# A nanobody against a bacterial DUF4242 protein

The target was a small bacterial protein containing a DUF4242 domain. Its site consisted of one face of a helix and the neighboring loops, together with the end of a second helix.

Target sequence: MSYFVVQRDLPGITPDQLTGAGLRAKTCAAEMSQEGQPLRWLRSYFLPEKEQTHCYFEGPNIEAVKELNQRAQIPFSSIFEVQELTPEVV

The binder was a nanobody (VHH) with this starting sequence: QLQLVESGGGLVQAGGSLRLSCTASGSIGFAGWFRQGPGKEREFVAYIRWSGGITYYADSVKGRFTISRDNAKNTLYLQMNSLKSEDTAVYYCAADEARGGIGRLVWGKGTRVTVSS

Structure prediction before any mutation:
Amino acid sequence: MSYFVVQRDLPGITPDQLTGAGLRAKTCAAEMSQEGQPLRWLRSYFLPEKEQTHCYFEGPNIEAVKELNQRAQIPFSSIFEVQELTPEVV
Amino acid sequence: QLQLVESGGGLVQAGGSLRLSCTASGSIGFAGWFRQGPGKEREFVAYIRWSGGITYYADSVKGRFTISRDNAKNTLYLQMNSLKSEDTAVYYCAADEARGGIGRLVWGKGTRVTVSS
């Protein structure tokens, strides 16, 4: 299992659209996990000045994260693997 | 354009059952239920992908509540069993349109559920 960031350019996005996108992501992550591709949406940060989101997932590979976004019909500009750093481990 | 109307709320004894309905006036991509209890923030209950019928539940209702839909009637349901006083809330239907790109979540007016002990 690895960690991934999904970056999205969402010009003009509204709170109801953000809520809807999050619910799509949760639903599709549950679907894929039931199919044997374990995915977890960990957290997202909305960057109001840039109108972007940075969404963090735990999953088996980048292809699974791409598939989640395709099923959920949520646009993204990039997906890449990341390493989690926390105050407890540094 | 998309409009949602809830019905089925009411007073029910703890341990009882109730079924909520939400009729939509347009195409649905995803839909679900939220609730807002007295003095609390609105919280997620259950969600469904309209095509394929895949569901997702909040932990607090899993095993007791069942979300479903009827494509022919364009209607979303929430079957609530084993109700607890903590389930007392205004229940809201929410949906996004079945259009390309990122949808916009639309909300119903809510239907009140009171669970008495």

All structures and effects on binding described here were predicted by computation, and none was measured at the bench. Residues are numbered sequentially along each chain, without an antibody scheme. Each mutant was made from, and compared with, the best design up to that point, called the parent.

## The CDR2 region and the main helix

Tyr47Leu, in the strand leading into the binder's CDR2, was predicted to impair binding. The parent's tyrosine lay against target Leu23. Leucine might seem a natural partner for another leucine, but the mutant could not be placed reliably on the target, so its contacts offered no explanation.

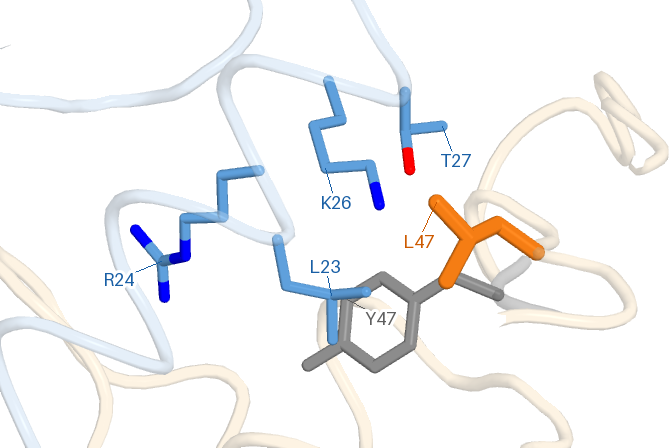
Tyr47Leu is shown near target Leu23, Arg24, Lys26 and Thr27, with the old side chain gray, the new one orange and target residues blue. Throughout, dashed lines are the polar contacts of just the one model drawn; some don't hold up in repeat predictions, and the text doesn't count them.

Computed binding went down with Arg49Ser, in CDR2. The arginine had formed a salt bridge with target Glu31, which a short, neutral serine cannot do. Loss of that pairing was a likely cause, although the mutant's pose was uncertain.

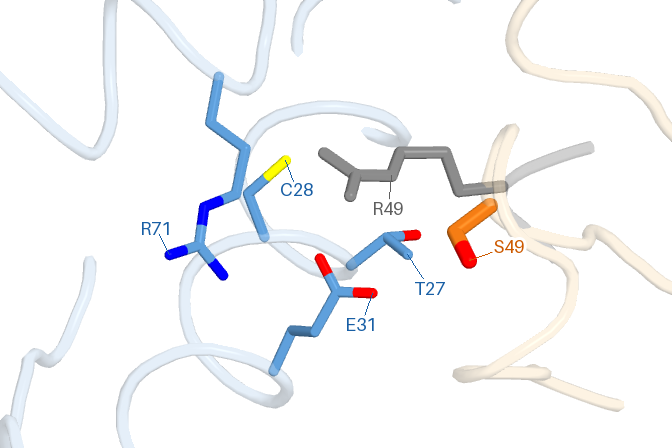
Arg49Ser is shown with target Thr27, Cys28, Glu31 and Arg71.

Tyr47Arg gave lower predicted affinity. It replaced the ring beside target Leu23 with a flexible, positively charged chain, and no dependable pose emerged. The charge may have been unwelcome near target Arg24 and Lys26, though that could not account for the leucine result.

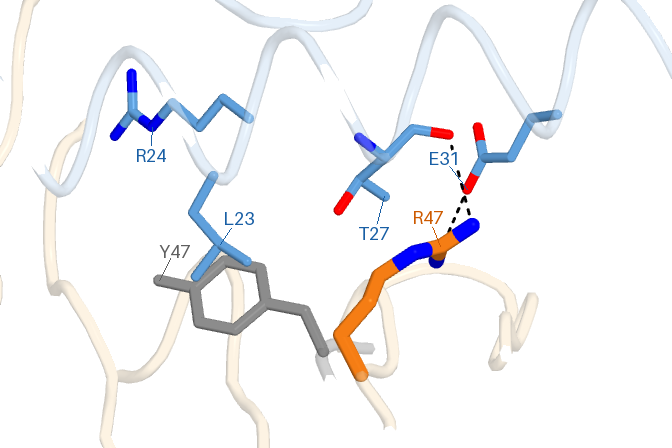
Tyr47Arg is shown with target Leu23, Arg24, Thr27 and Glu31.

## CDR3, CDR1 and the helix face

Leu105Asp, in CDR3, was predicted to be harmless, and the parent was kept. The leucine had covered target Asp16, Thr19, Gly20 and Leu23, whereas aspartate only grazed Asp16 and Gly20. New contacts elsewhere, including binder Tyr47 with target Arg24 and binder Ile54 with target Thr27, may have compensated.

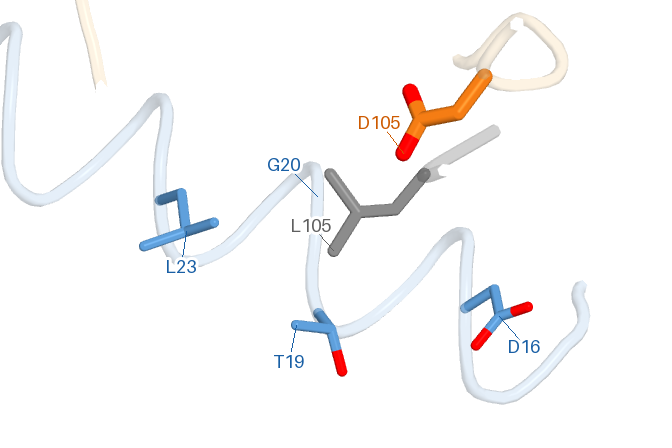
Leu105Asp is shown with target Asp16, Thr19, Gly20 and Leu23.

Phe30Leu, in CDR1, was predicted to be harmful. The phenyl ring had rested on target Arg24, Thr27 and Cys28, and the mutant had no well-defined placement. Since leucine is also hydrophobic, the size or flatness of the ring probably mattered.

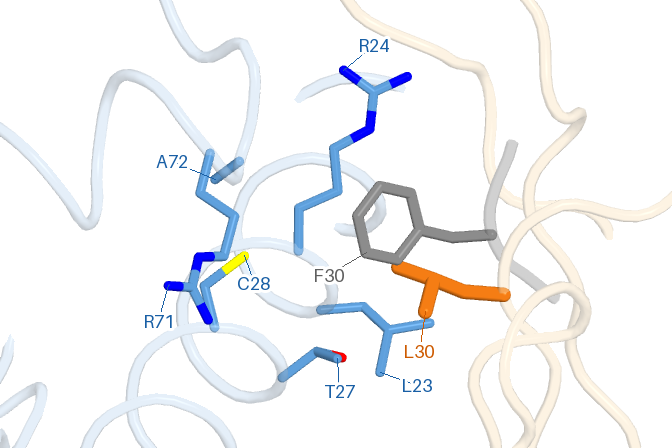
Phe30Leu is shown with target Leu23, Arg24, Thr27, Cys28, Arg71 and Ala72.

Tyr47His/Ile102Leu left computed binding about level and was not carried forward. Histidine stayed against target Leu23 and added hydrogen bonds to that residue's backbone and to target Thr27. In CDR3, Leu102 met the same nonpolar target residues as isoleucine had: Ile13, Ala21 and Pro75. Preserved packing at both positions may explain why the pair was tolerated.

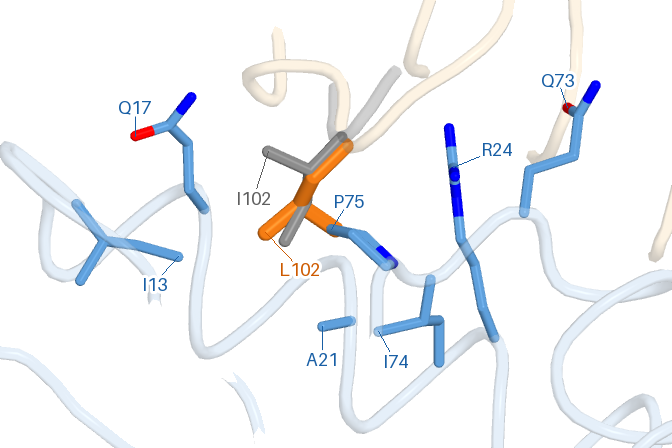
Ile102Leu is shown among target residues including Ile13, Ala21, Ile74 and Pro75.

Ala98Leu, in CDR3, was predicted to improve binding greatly. Alanine had made no lasting contact, while leucine reached target Arg24 and Gln73. Both have methylene groups beneath their polar tips, and covering these plausibly supplied the gain. Other contacts adjusted: binder Phe34 gained target Thr19, for example, and binder Leu105 lost target Leu23. This mutant became the parent.

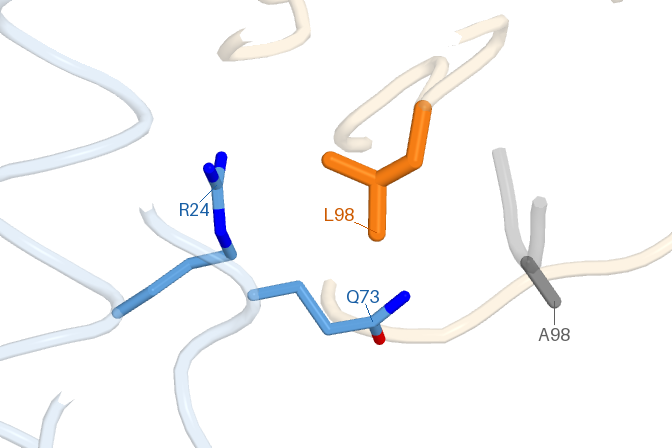
Ala98Leu is shown with target Arg24 and Gln73, with the old binder laid onto the new pose.

## The two ends of the main helix

With Gly52Thr, in CDR2, computed binding went up. Glycine had no persistent partner, but threonine lay against target Glu31 and hydrogen-bonded to it. A hydroxyl is a good donor for a carboxylate, which probably explained the benefit. The change was carried forward.

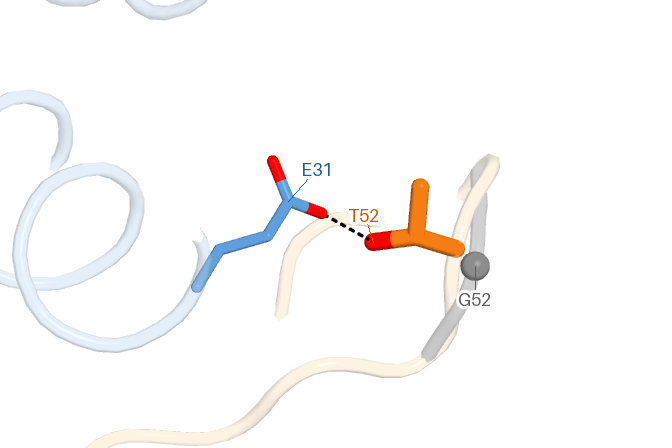
Gly52Thr is shown with target Glu31.

Tyr56Ser, just past CDR2, made predicted affinity much lower. The tyrosine had lain across target Lys26 and Thr27, which serine scarcely reached. Serine retains a hydroxyl, so the missing bulk of the ring was the likelier cause.

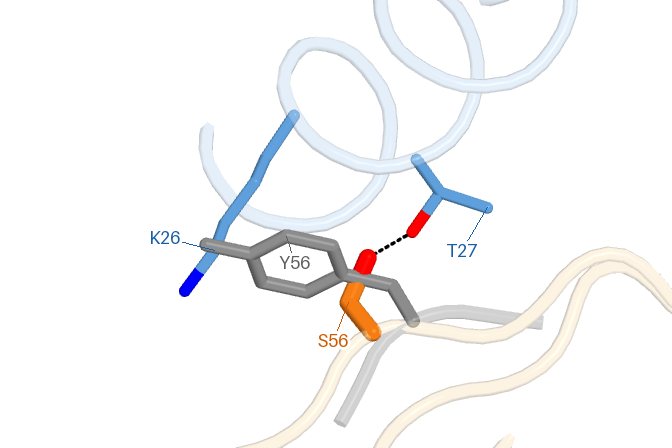
Tyr56Ser is shown with target Lys26 and Thr27.

Gly29Ser/Arg104Ser was predicted to be helpful, and both changes entered the parent. In CDR1, Ser29 brushed target Gln73, where glycine had made no regular contact. In CDR3, arginine's packing against target Gln17 gave way to faint serine contacts with target Thr14, Asp16 and Gln17. These did not explain the gain, and neither change was tested alone.

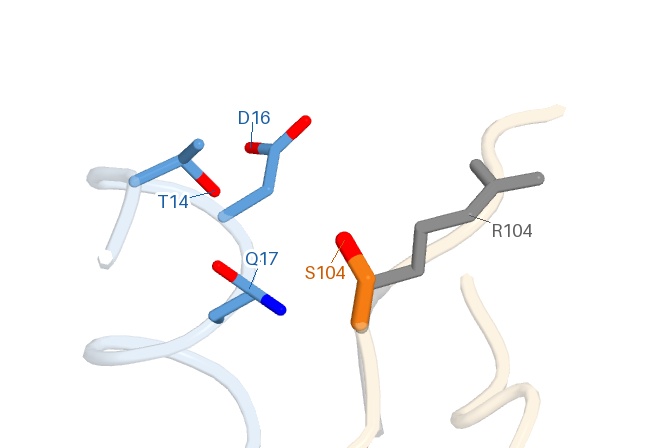
Arg104Ser is shown with target Thr14, Asp16 and Gln17.

Computed binding went down sharply with Arg49Asn/Tyr56Glu. Asn49 lost the salt bridge to target Glu31 and the contact with target Arg71, and only skimmed Thr27 and Glu31. Glu56 lay on target Thr27 and Ala30 and did not pair with Lys26, despite their opposite charges. Given the earlier serine mutants at these positions, either change could have contributed.

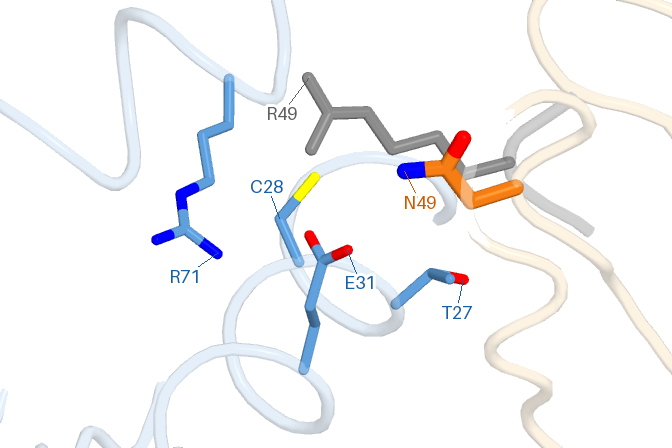
Arg49Asn is shown with target Thr27, Cys28, Glu31 and Arg71.

Tyr56Leu left predicted affinity essentially unchanged, and tyrosine stayed in the parent. Leucine gave up target Thr27 but held on to Lys26, while binder Ile54 picked up the Thr27 contact. Alongside the serine and glutamate mutants, this suggested that position 56 needed nonpolar bulk against the lysine's hydrocarbon stem, with or without a ring.

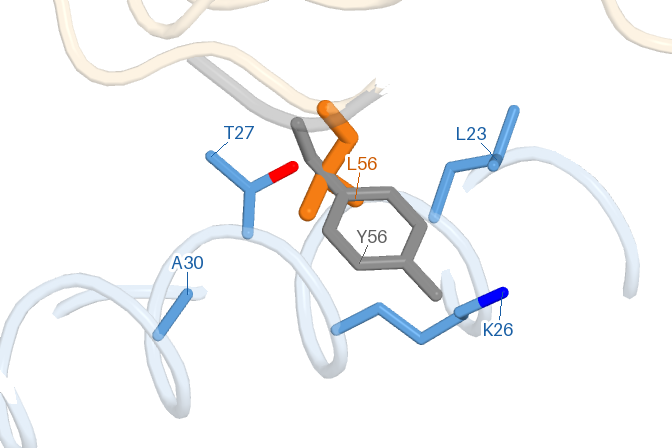
Tyr56Leu is shown with target Leu23, Lys26, Thr27 and Ala30.

## Around target Arg24, Thr27 and Glu31

Ile54Pro/Asp96Ser was predicted to be harmless but was not adopted. In CDR2, proline lay against target Glu31 as isoleucine had. In CDR3, Ser96 lost aspartate's salt bridge to target Arg24 and kept only marginal contact with it and Gly20. That bridge appeared dispensable, unless the proline masked its loss.

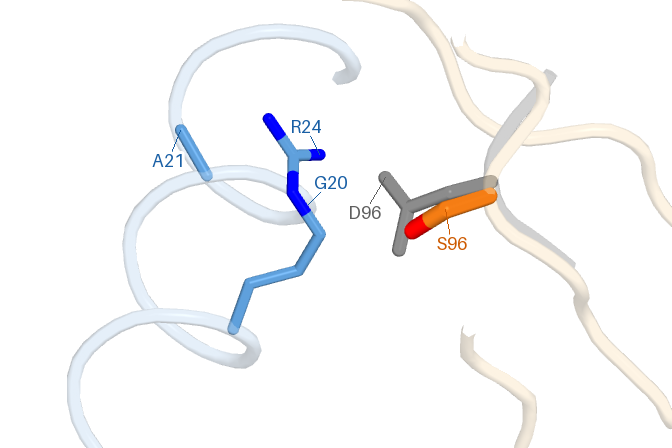
Asp96Ser is shown with target Gly20, Ala21 and Arg24.

Gly103Leu, in CDR3, had little effect on computed binding, so the parent stood. Glycine's backbone hydrogen bond to target Gln17 was replaced by leucine packing against target Arg24 and Gln73. Binder Leu98 lost its own contact with Gln73, suggesting that the two leucines divided a surface that one had already covered.

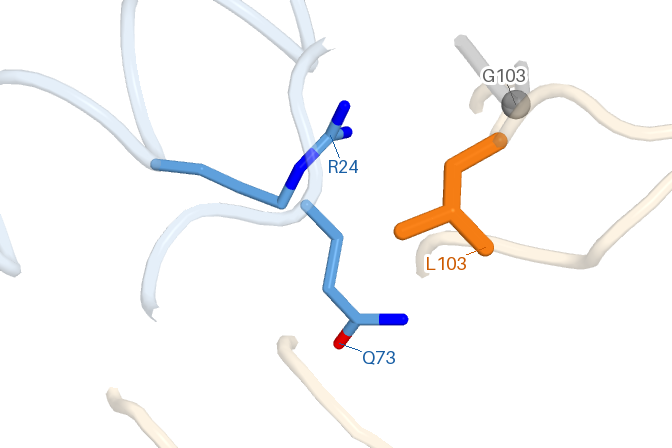
Gly103Leu is shown with target Arg24 and Gln73.

For Tyr47Thr, predicted affinity was about the same, and the change was not retained. Threonine touched target Leu23 and Thr27 and, like histidine, hydrogen-bonded to Thr27. The residues tolerated here were thus all largely uncharged and able to form hydrogen bonds, a combination that leucine and arginine lack. This pattern was only suggestive, because tyrosine showed no such bond to the target and the parents differed.

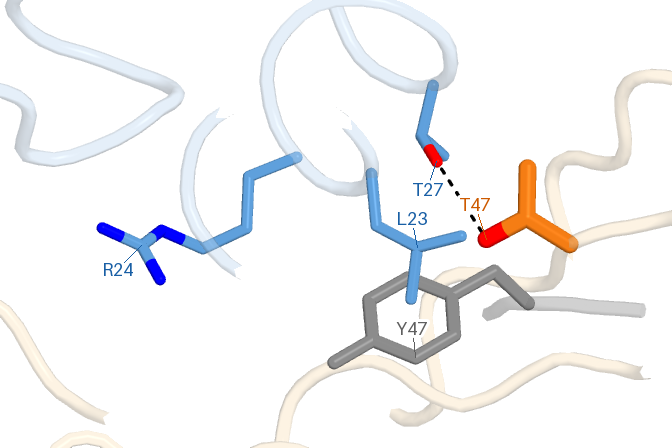
Tyr47Thr is shown with target Leu23, Arg24 and Thr27.

Phe30Leu, repeated in the current parent, was predicted to impair binding severely. Phenylalanine had sat on target Arg24 and Cys28, whereas leucine met Leu23 and Thr27 in a shifted pose. Binder Tyr47 also slipped from target Leu23 to Thr27. The ring therefore seemed to help set the nanobody's position on the helix.

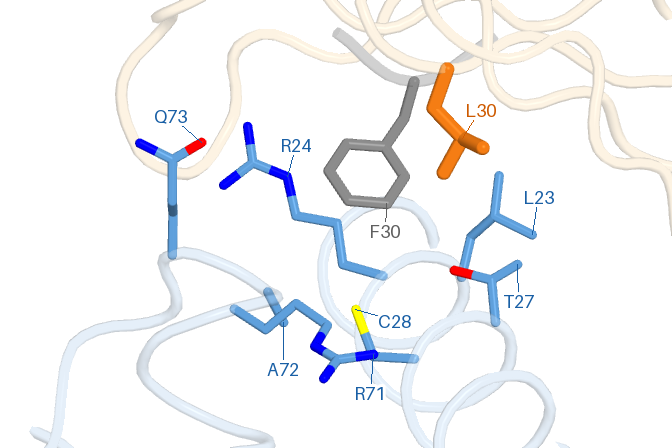
Phe30Leu is shown among target residues including Leu23, Arg24, Thr27 and Cys28.

Ile54Ser gave higher predicted affinity and was kept. Isoleucine had simply rested against target Glu31, and serine preserved that contact while adding a hydrogen bond. A donor apparently suited this carboxylate better than the nonpolar side chains of isoleucine or proline.

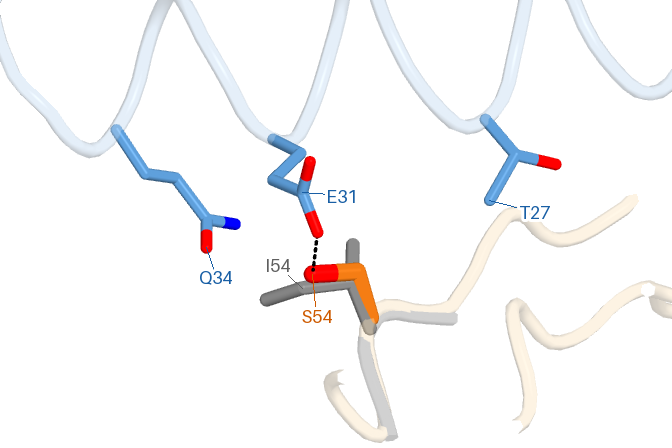
Ile54Ser is shown with target Thr27, Glu31 and Gln34.

## The whole interface

The best design overall carried Gly29Ser/Gly52Thr/Ile54Ser/Ala98Leu/Arg104Ser. Its computed binding was far better than that of the starting nanobody, and its interface was predicted with confidence.

Final sequence: QLQLVESGGGLVQAGGSLRLSCTASGSISFAGWFRQGPGKEREFVAYIRWSTGSTYYADSVKGRFTISRDNAKNTLYLQMNSLKSEDTAVYYCAADELRGGIGSLVWGKGTRVTVSS

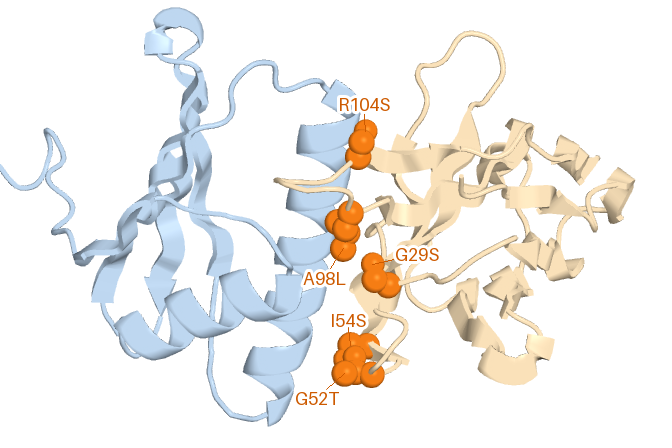
The final complex is shown with the target pale blue, the binder pale orange and the side chains that differ from the start as orange spheres.

Along the target's main helix, the predictions favored phenylalanine at binder position 30, against target Arg24 and Cys28, and a bulky tyrosine or leucine at 56, against target Lys26. Around target Glu31 they favored polar partners: binder Arg49 for a salt bridge, and small hydroxyl side chains at 52 and 54 for hydrogen bonds. In CDR3 they favored leucine at 98, over target Arg24 and Gln73, with isoleucine or leucine at 102 covering target Ile13, Ala21 and Pro75. Binder position 47, which shared target Leu23 with binder Phe34 and Phe44, accepted tyrosine, histidine or threonine.

Binder positions 96, 103 and 105 tolerated the changes tried, and serines at 29 and 104 were supported only as a pair. The predictions disfavored leucine at 30, leucine or arginine at 47, a short neutral residue at 49, and a side chain at 56 too small to cover target Lys26.